A minibinder against a bacterial folate-pathway kinase

The surface that the binder covered was a patch of loops, with a short stretch of strand and the sides of two helices, on bacterial 2-amino-4-hydroxy-6-hydroxymethyldihydropteridine pyrophosphokinase. It offered hydrophobic side chains bordered by charged ones. The binder had 64 residues. Every structure and every effect on binding described here was predicted by computer, and none was measured.

Target sequence: MQGETKVVNSRFCDVVIALGSNQGDRRAHLAYAISALESLFTEVRASPFVETVPEGVGGQPEFLNGVVVGLTALLPQDVMKALLEIEKERGRLRPYPGAPRTLDLDLILLGSCMFENKQVQVPHPRFRQRRFVLEPLVGIAPELVDPVTGSTMSELLSCLNRPLR

Starting binder: MSLDERFIKKLLNVPKSIRKSGLEHFVEQDGDLSPKQKKLIKEFLEKGKDEKDFEDFVKAFEKA

Backbone model:
């Protein structure tokens, strides 16, 4: 008789980070970010990168996007602080709103946490409408559940793909 | 190495400003921490001042 699957420790949650870059050597920026996230989280898995057209028409370069899933016991505000430090180390400057970014890191999910303050909102308020988040995420963690809707990542992507009449 | 030990080791790589809140949250959650591990965390939170103290804490925690 085989034993039970190991019970996941209640302190640890799946963390989902979306990554994007639309300036310079985009692959190098995303590789840097994945390496930093591997030092920050455990059991990190990264999606392949995909190329996307930026939101809004403004002549900006195409984004290279991906997602990371890992495990952490950090609070959402501490995750956000760590992400900002990684961005700062790679980008250094934000001269104006909407400027091209060497690296964007977004906190998408943190287990079943629903949290909002002035600095952070998790789940991310707009990820459900973003194919460049949902497609790569379904590729590596289709079973993760959005605590706001109760839907899996697969179900959210299916909803996004459904044509309106 | 256990998930607890891996997390504690990863705290070497987080910004210094968030290590305390990470450890405080970690102790507050239900989990597999031994009494010795809880004591080590509490002692570091009370007495730890510099990077060497944190490194010594991480080593002691992994051995407990």
């Amino acid at each position: 008789m085989q034993g039970e699957t190991k019970v996941v420790n209640s302190r640890f949650c799946d963390v989902v980070i979306a990554l994007g870059s639309n300036q310079g050597d985009r692959r190098a920026h995303l590789a840097y970010a994945i390496s930093a996230l591997e030092s920050l989280f455990t059991e990190v898995r990264a999606s392949p990168f995909v190329e996307t057209v930026p939101e809004g028409v403004g002549g900006q370069p195409e984004f290279l996007n991906g997602v990371v899933v890992g495990l952490t016991a950090l609070l959402p505000q501490d995750v956000m602080k760590a992400l900002l430090e990684i961005e700062k180390e790679r980008g250094r400057l934000r001269p104006y709103p909407g400027a091209p970014r060497t690296l964007d890191l977004d906190l998408i999910l943190l287990g079943s946490c629903m949290f909002e303050n002035k600095q952070v909102q998790v789940p991310h308020p707009r990820f459900r409408q973003r194919r460049f988040v949902l497609e790569p995420l379904v590729g590596i963690a289709p079973e993760l559940v959005d605590p706001v809707t109760g839907s899996t990542m697969s179900e959210l992507l299916s909803c996004l793909n459904r044509p309106l009449r | 190495m256990s998930l607890d030990e891996r997390f504690i080791k990863k705290l070497l790589n987080v910004p210094k400003s968030i290590r305390k809140s990470g450890l405080e949250h970690f102790v507050e959650q239900d989990g597999d921490l031994s009494p010795k591990q809880k004591k080590l965390i509490k002692e570091f939170l009370e007495k730890g001042k510099d990077e060497k103290d944190f490194e010594d804490f991480v080593k002691a925690f992994e051995k407990a």

The binder's first helix lay across the target's Phe12 and the stretch from Glu38 to Glu43. Its second helix met the target's Leu75, Asp78 and Lys81, and the end of that helix and the following loop lay against the target's Arg11. Each mutant was compared with the baseline, the best design up to that point. Edited residues always belong to the binder.

The first mutant changed Asp4 to Ser and Leu33 to Met. Asp4 had a hydrogen bond to the target's Asn9 and a salt bridge to its Arg11, which Leu33 also rested against. The pair was predicted to be neutral and was not kept. Ser4 hydrogen-bonded to Arg11 and Met33 only grazed it, so the original contacts seemed dispensable in this setting.

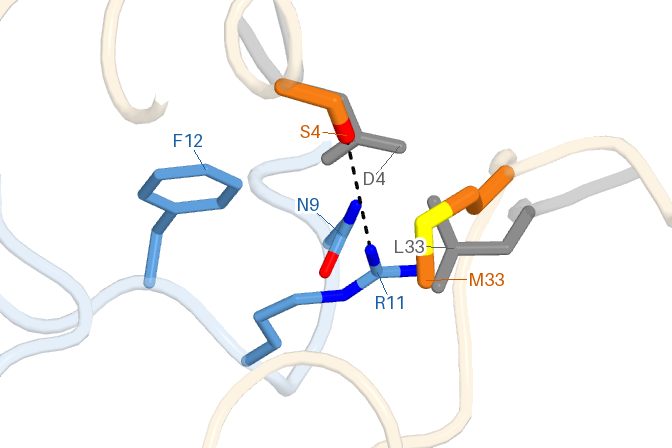
Asp4 to Ser and Leu33 to Met, with old side chains gray, new ones orange and the target's Asn9, Arg11 and Phe12 blue. Dashes in these pictures mark polar contacts in a single prediction; the description keeps to bonds found in a majority of the models.

Asp50 to Asn altered a loop residue that had no lasting contact with the target. The prediction was essentially unchanged, and the baseline stayed. Asn50 made no lasting contact either, which probably explains why removing the charge mattered so little.

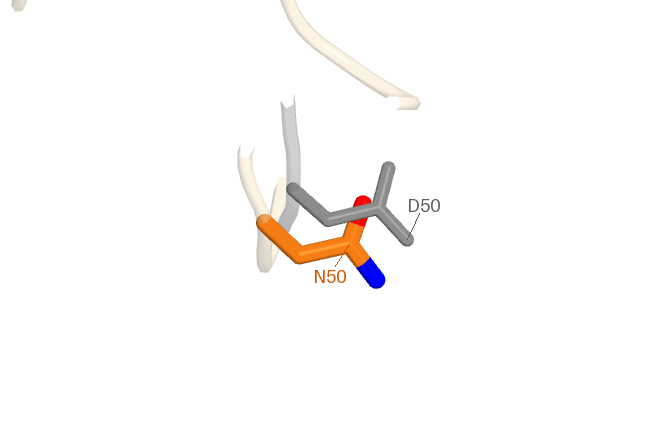
Asp50 to Asn, with no target residue near enough to be drawn.

Ile18 to Phe changed a second-helix residue that lay against the target's Asp78 and Lys81. This mutant underperformed badly in silico, and no reliable binding arrangement emerged. As the only edit, Phe18 was responsible, perhaps because its rigid ring could not fit where the two helices met.

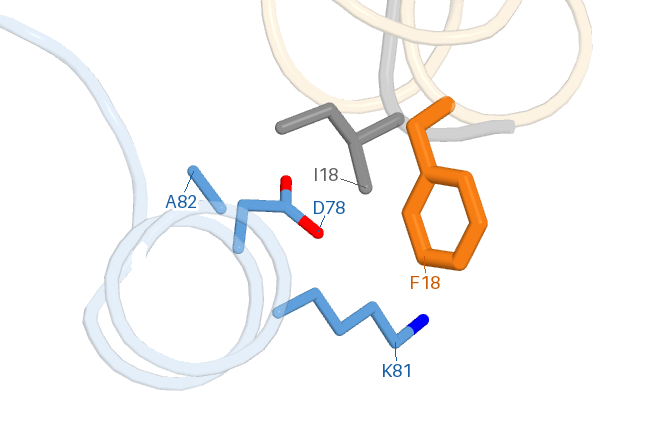
Ile18 to Phe, laid onto the earlier design's pose, beside the target's Asp78, Lys81 and Ala82.

Leu3 to Arg was paired with Asp32 to Asn. Leu3 sat against the target's Phe12 and Leu71, while Asp32 only brushed its Asn9 and Arg11. The mutant came out level in the prediction and was set aside. Arg3 kept both hydrophobic contacts and added a salt bridge to the target's Glu43, and Asn32 remained at the fringe of Arg11. Arginine's long aliphatic stem can plausibly stand in for leucine, but the extra charge pair brought no net gain.

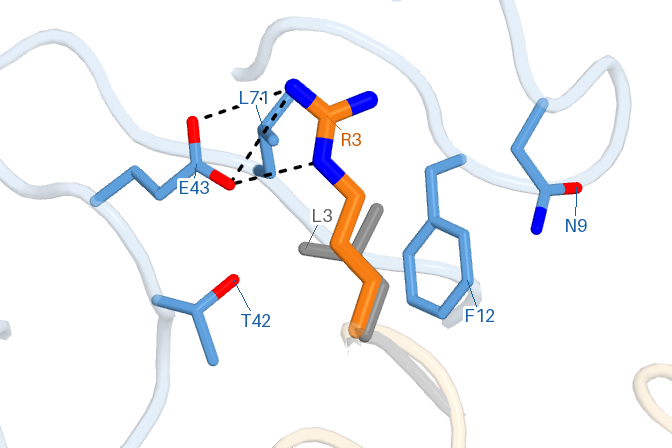
Leu3 to Arg, near the target's Phe12, Glu43 and Leu71.

Next came Arg6 to Tyr with Leu33 to Phe. Arg6 lay on the target's Thr42 and formed a salt bridge with its Glu43, and Leu33 touched its Arg11. The combination was predicted to be strongly deleterious. The binder could not be placed with confidence. Losing the salt bridge or accommodating either ring could have been the cause.

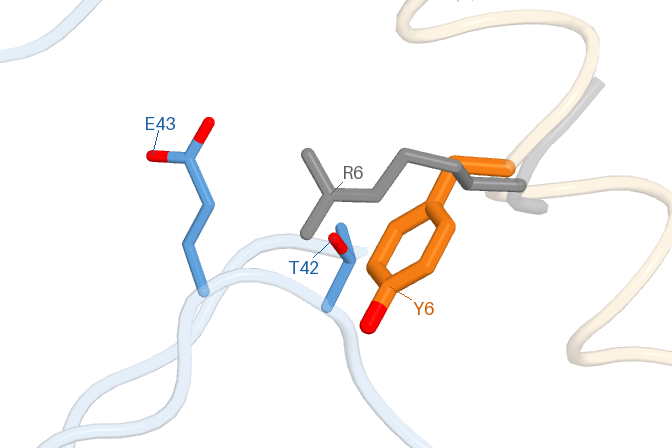
Arg6 to Tyr, beside the target's Thr42 and Glu43.

Another mutant combined Phe7 to Leu with His25 to Phe. Phe7 nestled among the target's Phe12, Ala73 and Leu74, and His25 leaned on its Leu75. It came out far behind in the prediction, with no dependable model of the complex. Leucine may have underfilled the hydrophobic site, although the edit at position 25 could also have done the damage.

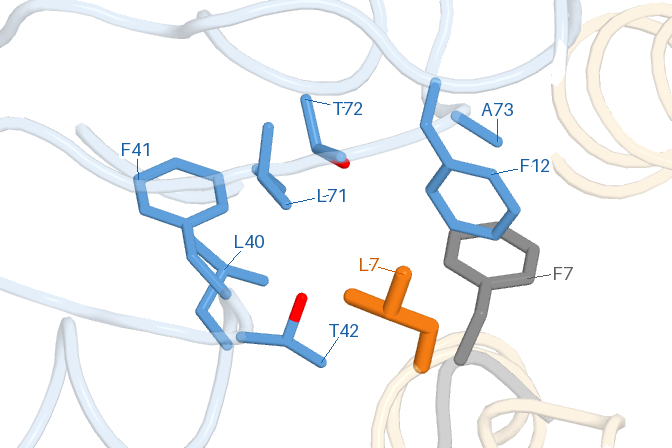
Phe7 to Leu, laid onto the earlier design's pose, near the target's Phe12, Leu71 and Ala73.

Asp30 to Gly was tried with Gln37 to Lys. The backbone of Asp30 hydrogen-bonded to the target's Ser10, whereas Gln37, in the third helix, had no regular partner on the target. This mutant outperformed the baseline in silico and replaced it, carrying both edits forward. Gly30 only skimmed the target's Arg11 and Lys37 stayed clear of the interface, but the binder's Asp32 gained a salt bridge to Arg11. Glycine may have let the loop settle into a better position, though neither edit was tested alone.

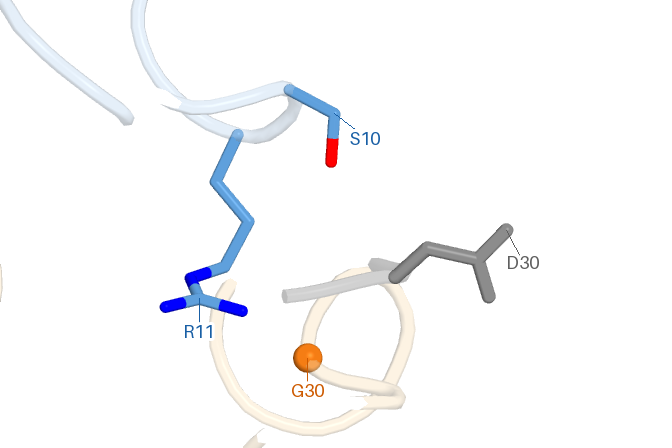
Asp30 to Gly, beside the target's Ser10 and Arg11.

On that new baseline, Phe7 to Ile was combined with Phe26 to Ala. Both rings touched the target's Phe12, with Phe7 also reaching its Ala73 and Leu74, and Phe26 its Arg11. The mutant fell far behind in the prediction and had no trustworthy binding mode. Shrinking both side chains at once probably removed too much hydrophobic surface.

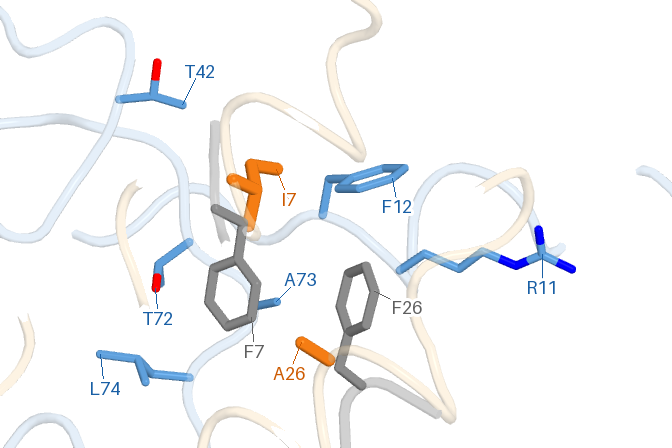
Phe7 to Ile and Phe26 to Ala, around the target's Arg11, Phe12, Ala73 and Leu74.

Leu3 to Phe came with a repeat of Asp32 to Asn. Leu3 still contacted the target's Phe12 and Leu71, and Asp32 now had its salt bridge to Arg11. These edits were predicted to be highly deleterious. Phe3 kept the contacts of leucine and also reached the target's Glu43. Asn32 lost the salt bridge, while the binder's Gly30 gained a backbone hydrogen bond to Arg11. Asn32 had been tolerated before the bridge existed, so it may now have had more to lose, but the bulk of Phe3 was an equally possible cause.

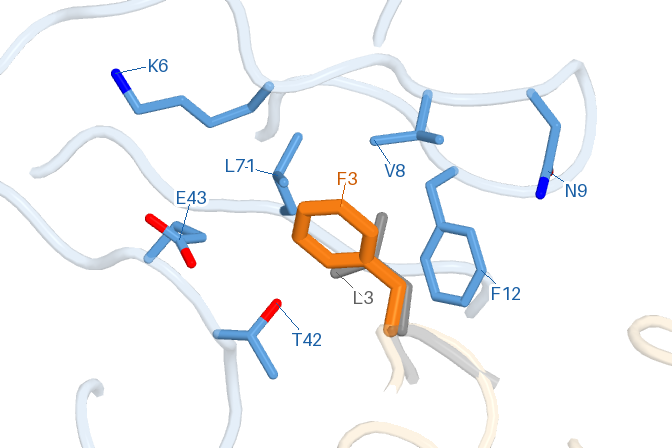
Leu3 to Phe, near the target's Phe12, Glu43 and Leu71.

Phe7 to Met was joined by Gly22 to His. Phe7 occupied its site by the target's Phe12, Ala73 and Leu74, and Gly22 made slight contact with Leu74 and Asp78. In silico the mutant underperformed by a wide margin, and its placement was uncertain. Flexible methionine may have been a poor substitute for a flat ring, or histidine may have crowded the space above the glycine.

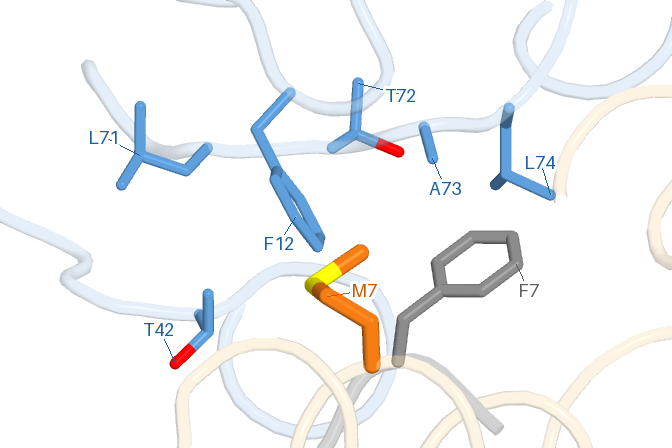
Phe7 to Met, near the target's Phe12, Ala73 and Leu74.

Gly22 to Arg and His25 to Ile both lay in the second helix, where Gly22 grazed the target's Leu74 and Asp78 and His25 touched its Leu75. The prediction put this mutant far behind, again without a credible complex. A large residue at position 22 may have pushed the helix away, though the loss of His25 offered another explanation.

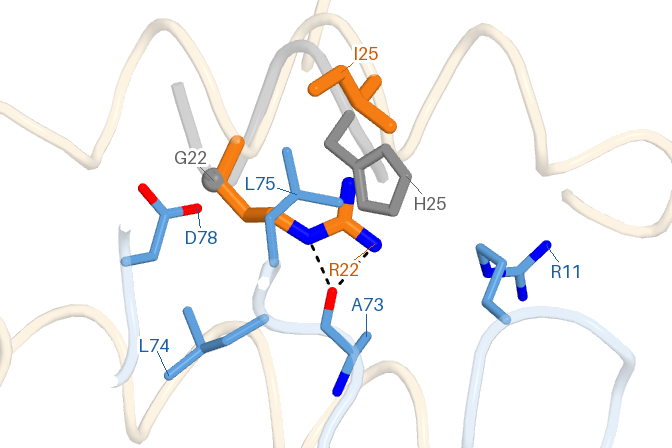
Gly22 to Arg and His25 to Ile, facing the target's Leu74, Leu75 and Asp78.

Gly22 to Ala was then paired with Phe26 to Leu. Gly22 sat just within reach of the target's Leu74 and Asp78, and Phe26 lay against its Arg11 and Phe12. The pair was predicted to be beneficial, and this mutant became the baseline. Ala22 made the same light contacts as glycine, and Leu26 kept only Arg11. The binder's Val14 and Pro15 also drew back from the target's Leu40 and Ala82, respectively, so the contacts did not explain the gain. Alanine favors a helix more than glycine does and may have steadied this one without crowding, but its effect could not be separated from that of Leu26.

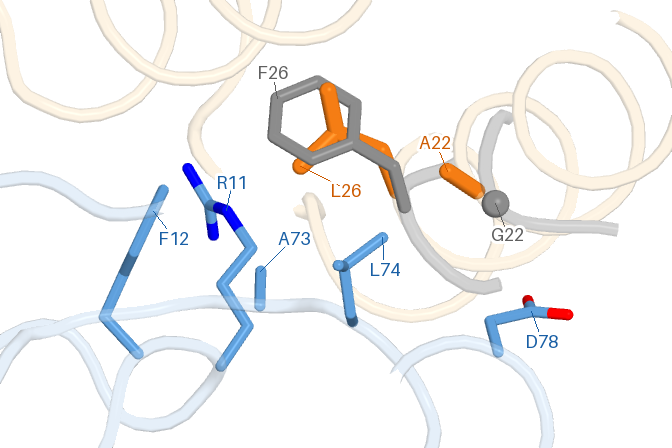
Gly22 to Ala and Phe26 to Leu, near the target's Arg11, Phe12, Leu74 and Asp78.

The next mutant carried Ile18 to Leu and Asp32 to Glu. Ile18 by now touched the target's Ala82 as well as Asp78 and Lys81, and Asp32 was paired with its Arg11. Conservative as they were, the edits came out far behind in the prediction. Leu18 lost Ala82, Glu32 kept the salt bridge, and the binder's Arg6 came away from the target's Thr42. Position 18 may have needed the particular branching of isoleucine, although the longer Glu32 could also have strained its loop.

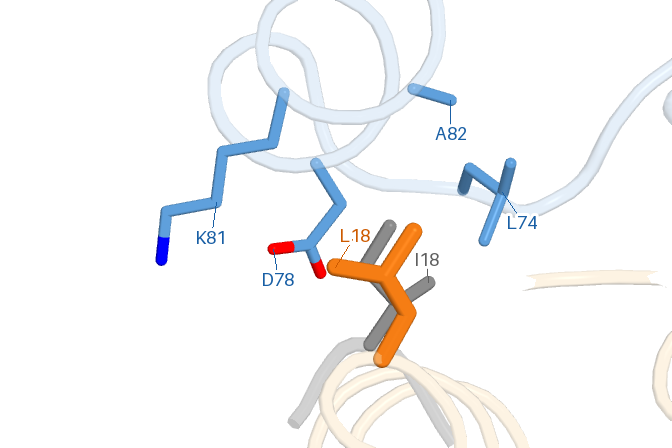
Ile18 to Leu, beside the target's Asp78, Lys81 and Ala82.

Pro15 to Ser changed a residue in the loop between the first two helices that had only a glancing contact with the target's Glu85. This single edit came out ahead in the prediction and entered the baseline. Ser15 touched Glu85 just as lightly, and the binder's Arg6 lost its contact with the target's Thr42. No new contact accounted for the improvement, though removing proline's ring may have relaxed the loop.

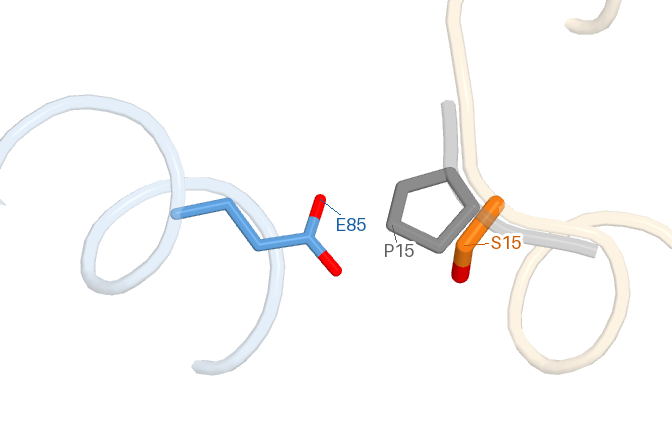
Pro15 to Ser, beside the target's Glu85.

Asp4 to Glu was combined with Ser21 to Arg. Asp4 formed a salt bridge with the target's Arg11 and touched its Phe12, while Ser21 hydrogen-bonded to its Asp78. The mutant underperformed in silico. Glu4 kept both partners and lay more closely along Arg11, but the binder's Asp32 lost its own bridge to that arginine. Arg21 paired with Asp78 while bringing a positive charge close to the target's Lys81. That repulsion or the lost bridge may have outweighed the new pairing.

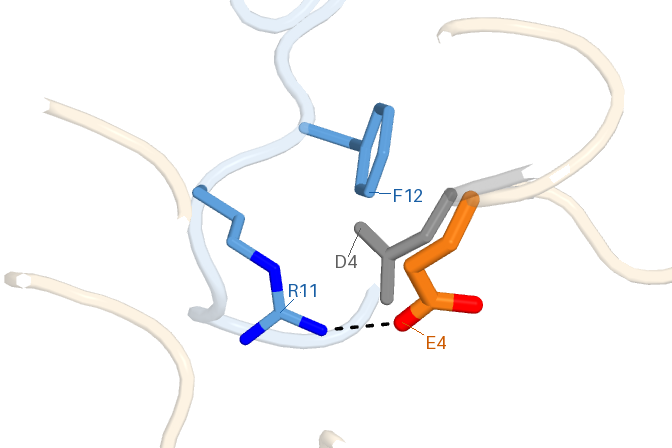
Asp4 to Glu, beside the target's Arg11 and Phe12.

Phe7 to Asp, made alone, replaced the ring that lay among the target's Phe12, Ala73 and Leu74. It was predicted to be severely deleterious, leaving no convincing bound arrangement. A short, charged side chain would leave this hydrophobic site unfilled and be costly to bury. This isolated edit supported the idea that position 7 had contributed to the earlier setbacks involving it.

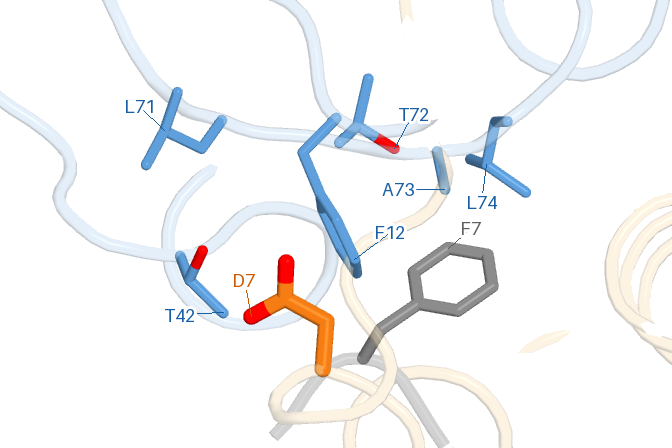
Phe7 to Asp, laid onto the earlier design's pose, near the target's Phe12, Ala73 and Leu74.

Val14 to Ile was tried with Asp32 to Thr. Val14 scarcely reached the target's Leu40, and Asp32 held its salt bridge to Arg11. The mutant trailed far behind in the prediction. Ile14 made firmer contact with Leu40, the binder's Ser15 gained a hydrogen bond to the target's Glu85, and Thr32 offered Arg11 only a hydrogen bond. The lost charge pair may have mattered, but the earlier Glu32 mutant had kept it and also fared poorly, so charge alone could not explain every result here.

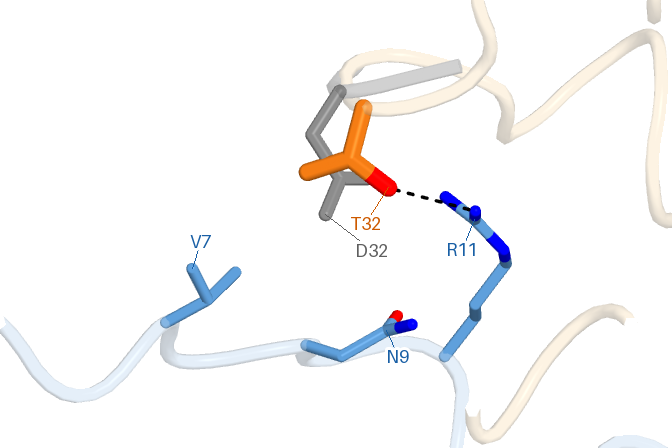
Asp32 to Thr, near the target's Val7, Asn9 and Arg11.

The best design overall was therefore the baseline carrying Pro15 to Ser, Gly22 to Ala, Phe26 to Leu, Asp30 to Gly and Gln37 to Lys. It came out far ahead of the starting binder in the prediction, with a confidently modelled interface.

Final binder: MSLDERFIKKLLNVSKSIRKSALEHLVEQGGDLSPKKKKLIKEFLEKGKDEKDFEDFVKAFEKA

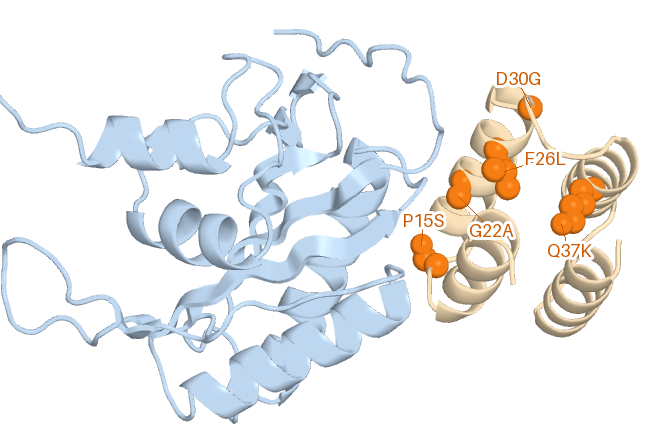
The whole final complex, with the target pale blue, the binder pale orange and side chains that differ from the start as orange spheres.

The predictions favored a binder with phenylalanine at position 7, against the target's Phe12, Ala73 and Leu74, and isoleucine at position 18, against its Asp78, Lys81 and Ala82. Every mutant that altered either fell far behind, although only Asp7 and Phe18 were tested alone. Polar contacts surrounded these anchors. The binder's Asp4 and Asp32 paired with the target's Arg11, Arg6 paired with Glu43, and Ser21 hydrogen-bonded to Asp78. The binder's Lys10 and Asn13 bonded to the target's backbone at Glu38 and Ser39, but were never varied.

The predictions also favored a small residue at position 22, with alanine there accompanied by leucine at 26, and serine and glycine at loop positions 15 and 30. His25, against the target's Leu75, and Asp32, once its bridge had formed, seemed best left alone, on the evidence of paired edits. The changes to avoid were a charge at position 7, a ring at 18 and, less certainly, bulk at 22, rings at 3, 6 or 33, and a positive charge near the target's Lys81. Added contacts did not reliably help, and the predicted gains came with smaller side chains or modest changes around an intact core.